# Tuning an antibody against a DUF5348 domain

The starting design is an antibody Fv that sits against strands and neighbouring loops of a bacterial DUF5348 domain-containing protein.

Target: MKIVDITPCYRITLENGSYGMETYIDTDSKLRITFDDGKTLTGYIERVEYGTYPDENDTLIIRAEDDKLYILVGNGITDIEELSE

Starting design: VH: DVQLQESGPSLVKPSQTLSLTCSVTGDIDELEVWSWIRKFPGNRLEYMGYVSFQGDASYNPSLKSRISITRDTSKNQYYLDLNSVTTEDTATYYCANYNLDYWGQGTLVTVSA VL: DIVLTQSPATLSVTPGNSVSLSCRASQSIGNDLHWYQQKSHESPRLLIKAASTLMSGIPSRFSGSGSGTDFTLSINSVETEDFGMYFCQQDKRVLLTFGGGTKLEIK

The two are predicted to dock like this:
Amino acid sequence: MKIVDITPCYRITLENGSYGMETYIDTDSKLRITFDDGKTLTGYIERVEYGTYPDENDTLIIRAEDDKLYILVGNGITDIEELSE
Amino acid sequence: DVQLQESGPSLVKPSQTLSLTCSVTGDIDELEVWSWIRKFPGNRLEYMGYVSFQGDASYNPSLKSRISITRDTSKNQYYLDLNSVTTEDTATYYCANYNLDYWGQGTLVTVSA
Amino acid sequence: DIVLTQSPATLSVTPGNSVSLSCRASQSIGNDLHWYQQKSHESPRLLIKAASTLMSGIPSRFSGSGSGTDFTLSINSVETEDFGMYFCQQDKRVLLTFGGGTKLEIK
Repeated sequence: MKIVDITPCYRITLENGSYGMETYIDTDSKLRITFDDGKTLTGYIERVEYGTYPDENDTLIIRAEDDKLYILVGNGITDIEELSE
Repeated sequence: DVQLQESGPSLVKPSQTLSLTCSVTGDIDELEVWSWIRKFPGNRLEYMGYVSFQGDASYNPSLKSRISITRDTSKNQYYLDLNSVTTEDTATYYCANYNLDYWGQGTLVTVSA
Repeated sequence: DIVLTQSPATLSVTPGNSVSLSCRASQSIGNDLHWYQQKSHESPRLLIKAASTLMSGIPSRFSGSGSGTDFTLSINSVETEDFGMYFCQQDKRVLLTFGGGTKLEIK
């Protein structure tokens, strides 16, 4: 048995009525993030800052193409999609 | 372009709540995160916190028990409430976007007995 | 918290000379370092983003360099309108912090 690949990734769990959905996102992937109102944001995960339960939400920081940072919480995100570079 | 304007009282007594409004006009990014920053008399800048487009707020830990940042998206207005002020809260208060490339003109709030 | 230390606290210069302002971070912040100018009774103005990217409308005599922990703002041939406060700011963490500032004043 030998290691053939080591890839850093984020494991993302979205709330789903049928079963918990988990997806794996490479740490350097370009993403399209869709919100519950249909808006989208495209960019890269700059960082995740984990909150302290129960008082603080986890925070997702997205860097868009013009280096603008967006701060998101998991509430209101309905999809995260890896895009081809 | 985006324009920001702070408004509110210029004088507040100790123990009262300092309440400010930031009004935003222009080509507003609907995903924008809005911030409050203050500058103390010695030219020290302090980031106070933000409110996201989702309405989630996060605060500088030094202020967490006293601060509230909220928004009214329909008015493009953003609010700062700072409770139980002391003379040490005397500062010029600015609103800005999170990326700090748009700033209001600033409003001086003096806390004095 | 990420602490930004600016030096010197005050820098006296004769117009026409060039200067460099230092900002040092307490931990590596990559290029997540931004420079602001603030003149008396004005709001801060963003000069340089991401350590070295000059903002539109900012004179080319301003430049930024550095990465990681050590950053420099350079002003080539200082003009009288350049006097005021200069701050560095980091956004490597959600909690934004500012340096203590450098006052640029006429010699």

Numbering runs sequentially along each chain. Antibody residues are labelled heavy-chain or light-chain, and unlabelled residues belong to the target.

The heavy-chain loops cover hydrophobic Phe35, Leu41, Tyr70 and Ile71, with acidic side chains pairing with Lys39 and Lys68. Light-chain CDR3 hydrogen-bonds through its backbone to Arg47 and Glu49.

All structures and effects here come from comparing computed models, not from measurement. Each step mutates the reference, the best design so far.

## Step 1

Heavy-chain Asn99 touches Lys68 and Leu69, hydrogen-bonding to the latter's backbone, while light-chain Asp91 and Arg93 graze the target. What follows from aspartate, leucine and threonine in their respective places?

Result: The variant comes out behind in the prediction. Heavy-chain Asp99 keeps the hydrogen bond but gives up packing on Leu69, which light-chain Leu91 now touches. Light-chain Thr93 stays marginal, and no single cause stands out.

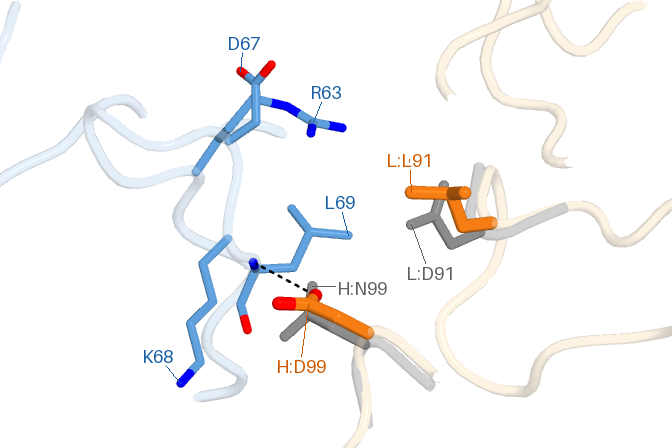
Heavy-chain Asn99 to aspartate and light-chain Asp91 to leucine near Lys68 and Leu69, with old side chains gray, new ones orange and target residues blue. The close-ups each come from a single predicted structure, whose polar contacts are dashed; only those that persist from model to model count as bonds in the text.

## Step 2

Light-chain Asp32 lies near the like-charged Glu46, and light-chain Asp91 brushes Arg47 and Leu69. How do valine and isoleucine, respectively, fare in their places?

Result: Predicted affinity is lower. The charge conflict disappears and the light-chain Ile91 backbone bonds to Arg47, but heavy-chain Gln54 loses its hydrogen bond to Asn75. That distant loss may reflect a small shift in pose.

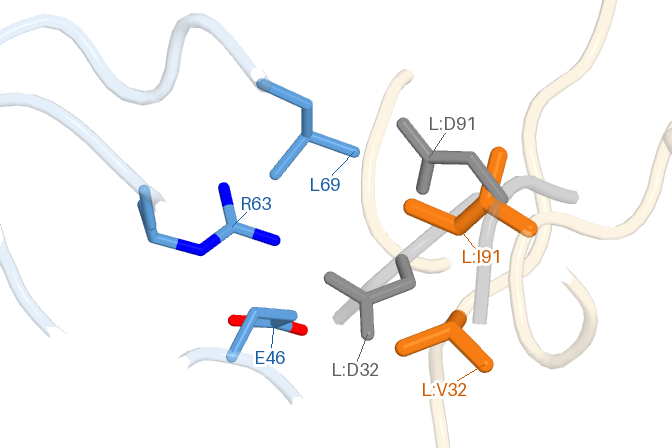
Light-chain Asp32 to valine and Asp91 to isoleucine, with Glu46, Arg63 and Leu69.

## Step 3

Heavy-chain Leu31 rests on Phe35, Leu41 and Tyr70, heavy-chain Asn99 bonds to Leu69, and light-chain Val94 contacts Glu49 and Ile61. What if they become isoleucine, proline and isoleucine, respectively?

Result: The mutations are predicted to be severely damaging, leaving no reliable binding mode. Proline cannot supply asparagine's side-chain hydrogen bond, though any of the three could be responsible.

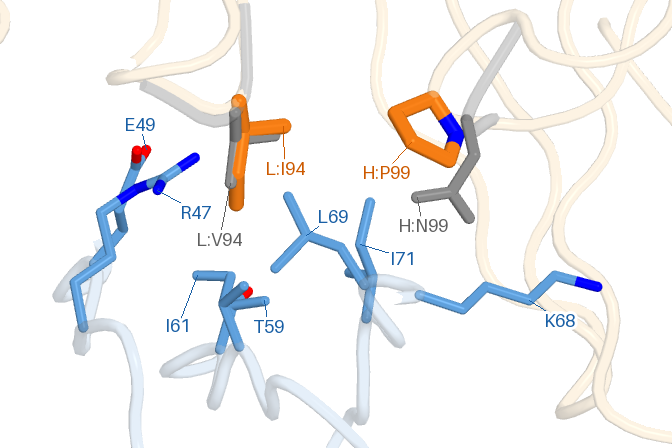
Light-chain Val94 to isoleucine and heavy-chain Asn99 to proline, with Glu49, Ile61 and Leu69.

## Step 4

Heavy-chain Asp56 hydrogen-bonds to Asn57 and touches Val73, while light-chain Arg93 skims Arg47 and Glu49. What does tyrosine in place of the aspartate do, alongside lysine in place of the arginine?

Result: This pair is predicted to stabilize the complex and becomes the reference. Heavy-chain Tyr56 bonds to the Asn57 backbone and lies against Asn57, Thr59 and Val73. Light-chain Lys93 remains peripheral, so the ring's broader coverage is the likelier explanation.

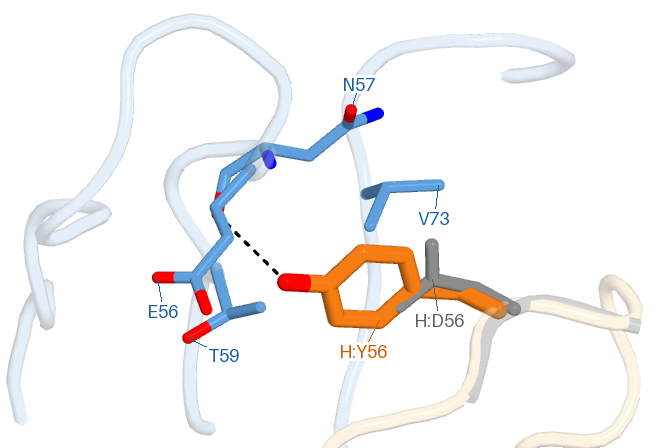
Heavy-chain Asp56 to tyrosine, with Glu56, Asn57, Thr59 and Val73.

## Step 5

Heavy-chain Asp29 engages Lys68 and Tyr70, heavy-chain Gln54 bonds to the backbone of Val73 and Asn75, and light-chain Lys49 grazes Asp66 and Asp67. How do glutamine, tryptophan and tyrosine perform in their respective places?

Result: The design falls far behind in the prediction, with no dependable pose. Glutamine removes a salt-bridging charge, and bulky tryptophan probably cannot reproduce the amide's hydrogen bonds to the target loop.

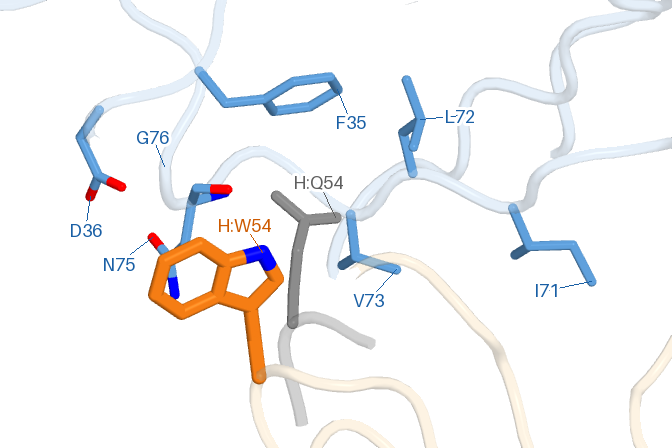
Heavy-chain Gln54 to tryptophan, with Phe35, Val73 and Asn75.

## Step 6

Heavy-chain Tyr56 covers Asn57, Thr59 and Val73, heavy-chain Asn99 bonds to Leu69, and light-chain Val94 touches Glu49 and Ile61. What happens with serine in place of the tyrosine and isoleucine at both other sites?

Result: Predicted affinity is much lower, and the placement is uncertain. Like step 3, this removes heavy-chain Asn99 and introduces light-chain Ile94, making both suspects without separating them.

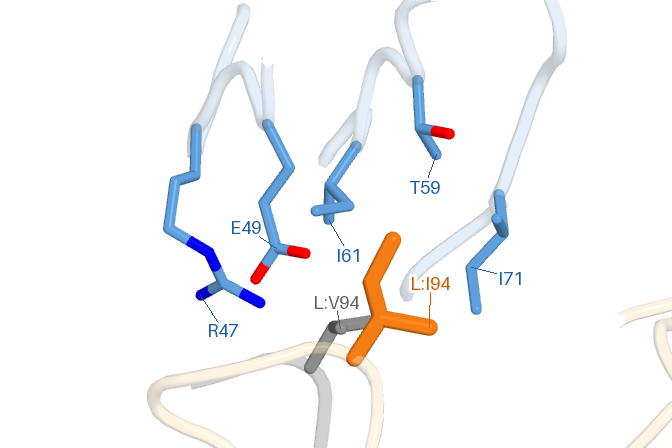
Light-chain Val94 to isoleucine, with Arg47, Glu49, Ile61 and Ile71.

## Step 7

Heavy-chain Glu30 forms a salt bridge with Lys39, heavy-chain Tyr50 leans on Ile71, and light-chain Asp32 neighbours Glu46. What comes of aspartate, arginine and proline in their respective places?

Result: The combination is predicted to be strongly deleterious, and no credible pose emerges. The shorter acid may struggle to reach Lys39, arginine brings charge to a hydrophobic contact, and proline may distort its loop.

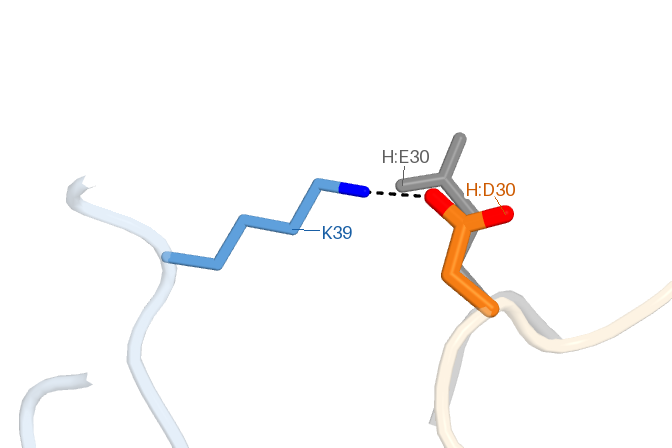
Heavy-chain Glu30 to aspartate, with Lys39.

## Step 8

Heavy-chain Phe53 sits against Phe35 and Leu72, heavy-chain Asn97 brushes Lys68, and light-chain Asp91 now contacts Arg47 and Leu69. How do leucine, threonine and valine compare in those places, respectively?

Result: They are predicted to destabilize the complex greatly. Losing the aromatic ring beside Phe35 may matter, but without a trustworthy pose the cause stays open.

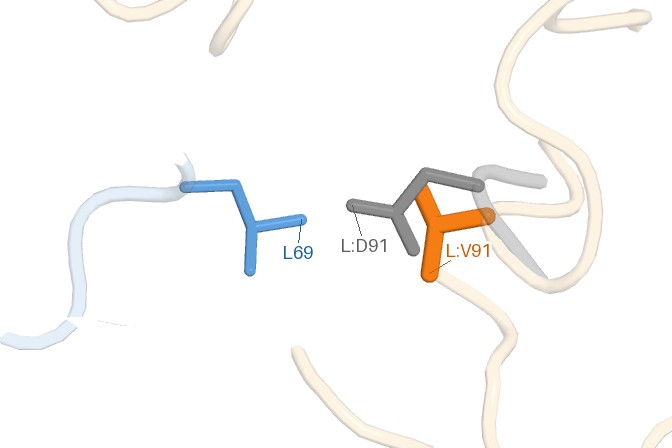
Light-chain Asp91 to valine, with Leu69.

## Step 9

Heavy-chain Tyr56 spans Asn57, Thr59 and Val73, and light-chain Val94 packs against Glu49 and Ile61. What is the effect of valine in place of the tyrosine and threonine in place of the valine?

Result: The pair is predicted to be neutral, so the reference stays. Heavy-chain Val56 retains only Val73, while light-chain Thr94 adds side-chain hydrogen bonds to Arg47 and Glu49. A loss and a gain may be cancelling.

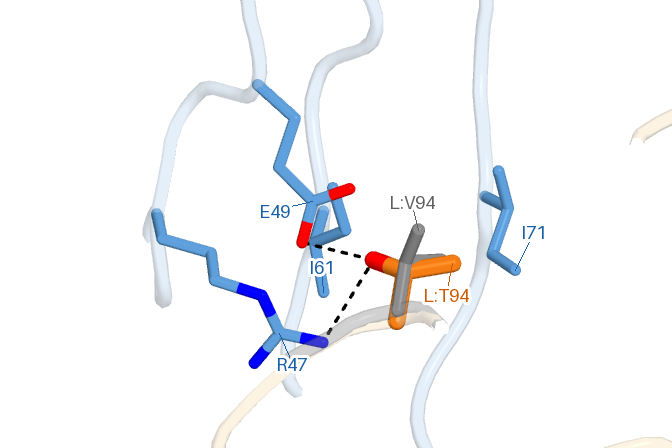
Light-chain Val94 to threonine, with Arg47, Glu49, Ile61 and Ile71.

## Step 10

Heavy-chain Leu31 nestles among Phe35, Leu41 and Tyr70, while heavy-chain Asn97 and light-chain Lys93 hardly reach the target. What if glycine, aspartate and arginine take their respective places?

Result: The prediction puts this variant far behind, with no settled pose. The arginine merely restores the starting residue. Glycine is the more plausible cause, since it leaves the hydrophobic patch without a side chain to cover it.

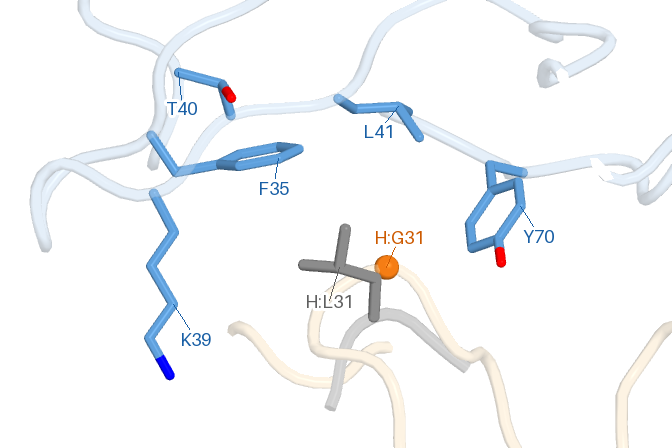
Heavy-chain Leu31 to glycine, with Phe35, Leu41 and Tyr70.

## Step 11

Heavy-chain Tyr56 contacts Asn57, Thr59 and Val73, and light-chain Asp91 meets Arg47 and Leu69. How does the complex respond to methionine in place of the former and asparagine in place of the latter?

Result: Predicted affinity drops. Heavy-chain Met56 touches only Val73, and light-chain Asn91 keeps the backbone bond to Arg47 but leaves Leu69. Heavy-chain Gln54 and Asn99 also lose packing, suggesting a generally looser fit.

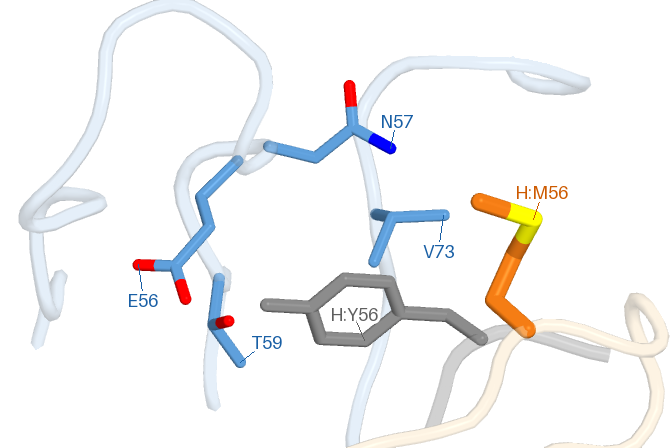
Heavy-chain Tyr56 to methionine, with Asn57, Thr59 and Val73.

## Step 12

Heavy-chain Ser52 only just reaches Ile71, and light-chain Val94 lies against Glu49 and Ile61. What does threonine in place of each do?

Result: The pair is predicted to be beneficial and becomes the reference. Heavy-chain Thr52 packs against Ile71, probably through its extra methyl group, and the light-chain Thr94 hydroxyl bonds to Glu49. Together these seem to outweigh heavy-chain Tyr56 losing its hydrogen bond to Asn57.

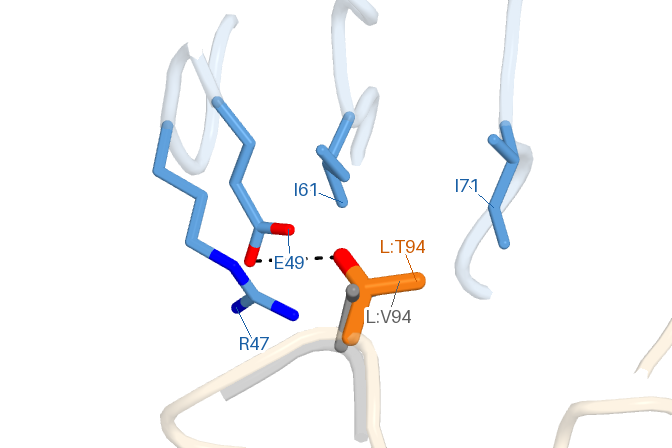
Light-chain Val94 to threonine, with Arg47, Glu49, Ile61 and Ile71.

## Step 13

Heavy-chain Val33 touches Ile71, heavy-chain Phe53 touches Phe35 and Leu72, and heavy-chain Ser58 has no consistent partner. How do proline, tyrosine and glycine fare in their respective places?

Result: The variant comes out ahead in the prediction, and all three mutations carry forward. Heavy-chain Pro33 reaches both Tyr70 and Ile71. Heavy-chain Tyr53 trades Leu72 for a hydrogen bond to Asp37 while keeping Phe35, and heavy-chain Gly58 makes no lasting contact.

Heavy-chain Gln54 gains Phe35 packing and a bond to the Gly74 backbone, although heavy-chain Asp29 loses its Lys68 salt bridge. The loops appear to settle more closely, but no mutation earns sole credit.

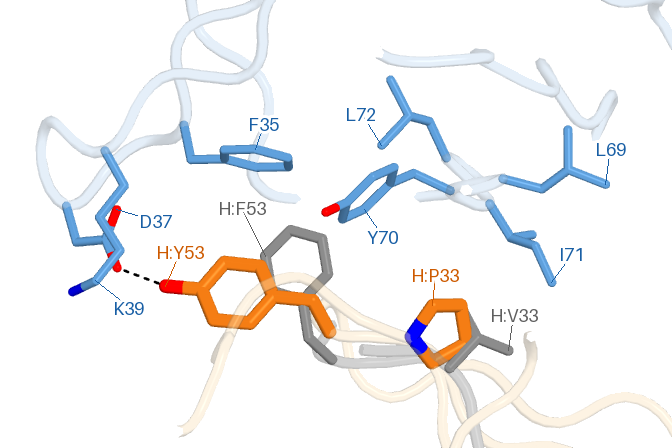
Heavy-chain Phe53 to tyrosine and Val33 to proline, with Phe35, Asp37, Tyr70 and Ile71.

## Step 14

Heavy-chain Tyr50 rests on Ile71, and heavy-chain Tyr53 engages Phe35 and Asp37. What happens with arginine in place of the first and asparagine in place of the second?

Result: These mutations are predicted to be deleterious. Heavy-chain Arg50 still contacts Ile71, but heavy-chain Asn53 scarcely reaches Phe35 and misses Asp37. Heavy-chain Gln54 loses its bonds to Val73 and Gly74, so the missing ring may help position that loop.

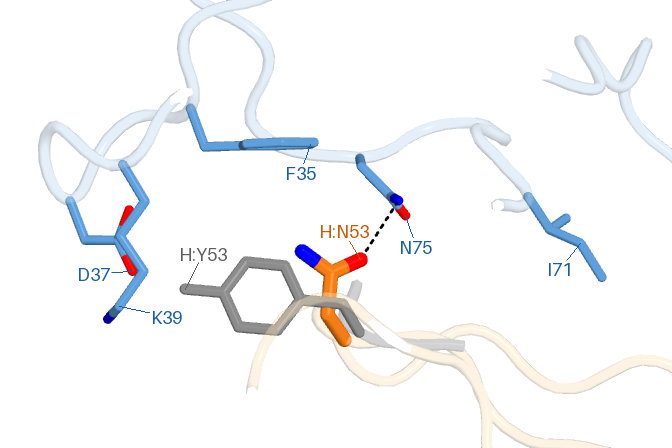
Heavy-chain Tyr53 to asparagine, with Phe35, Asp37 and Ile71.

## Step 15

Heavy-chain Tyr50 touches Ile71, heavy-chain Tyr98 covers Leu69 and Ile71, and light-chain Thr94 now contacts Arg47, Glu49, Ile61 and Ile71. What follows from phenylalanine, aspartate and glycine in their respective places?

Result: Predicted affinity is far lower. Heavy-chain Phe50 preserves its contact, but heavy-chain Asp98 barely meets Ile71, and light-chain Gly94 keeps only a backbone bond to Glu49. Stripping the packing around Ile71 probably outweighs the peripheral contacts gained.

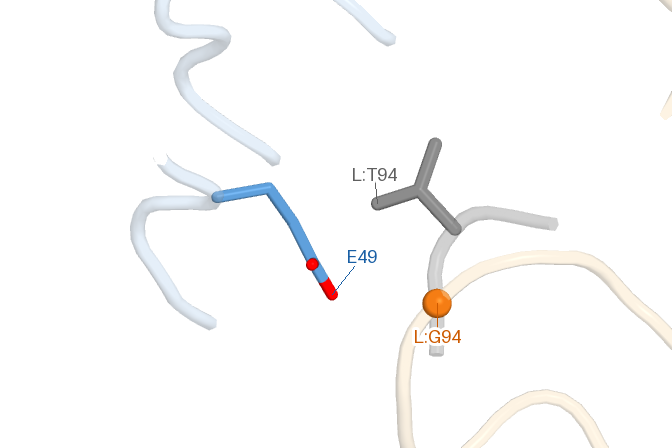
Light-chain Thr94 to glycine beside Glu49, with the old binder laid onto the new pose.

## The final design and what the target wants

The best design comes from step 13 and includes the mutations of steps 4 and 12. It is predicted to be far ahead of the start, with a confidently modelled interface.

Final design: VH: DVQLQESGPSLVKPSQTLSLTCSVTGDIDELEPWSWIRKFPGNRLEYMGYVTYQGYAGYNPSLKSRISITRDTSKNQYYLDLNSVTTEDTATYYCANYNLDYWGQGTLVTVSA VL: DIVLTQSPATLSVTPGNSVSLSCRASQSIGNDLHWYQQKSHESPRLLIKAASTLMSGIPSRFSGSGSGTDFTLSINSVETEDFGMYFCQQDKKTLLTFGGGTKLEIK

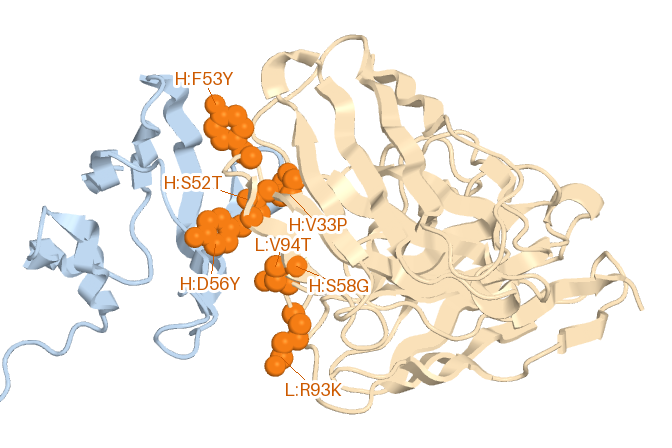
The final complex, with the target pale blue, the binder pale orange and side chains that differ from the start as orange spheres.

The predictions favor close hydrophobic cover of Phe35, Leu69, Tyr70 and Ile71. Heavy-chain Leu31, Pro33, Tyr50, Thr52, Tyr53 and Tyr98 provide it, with heavy-chain Tyr56 on nearby Val73.

Around that centre, they favor compact polar groups and well-placed hydroxyls. Heavy-chain Gln54 and Asn99 bond to the target's backbone, heavy-chain Tyr53 reaches Asp37, and light-chain Thr94 combines packing with bonds to Arg47 and Glu49. Acidic heavy-chain Glu30 and Glu32 complement Lys39 and Lys68.

The predictions argue against shrinking the central packing residues, replacing the backbone-binding amides, or swapping light-chain Asp91 for a hydrophobic residue. Because mutations always come in groups here, these preferences remain inferences about individual positions.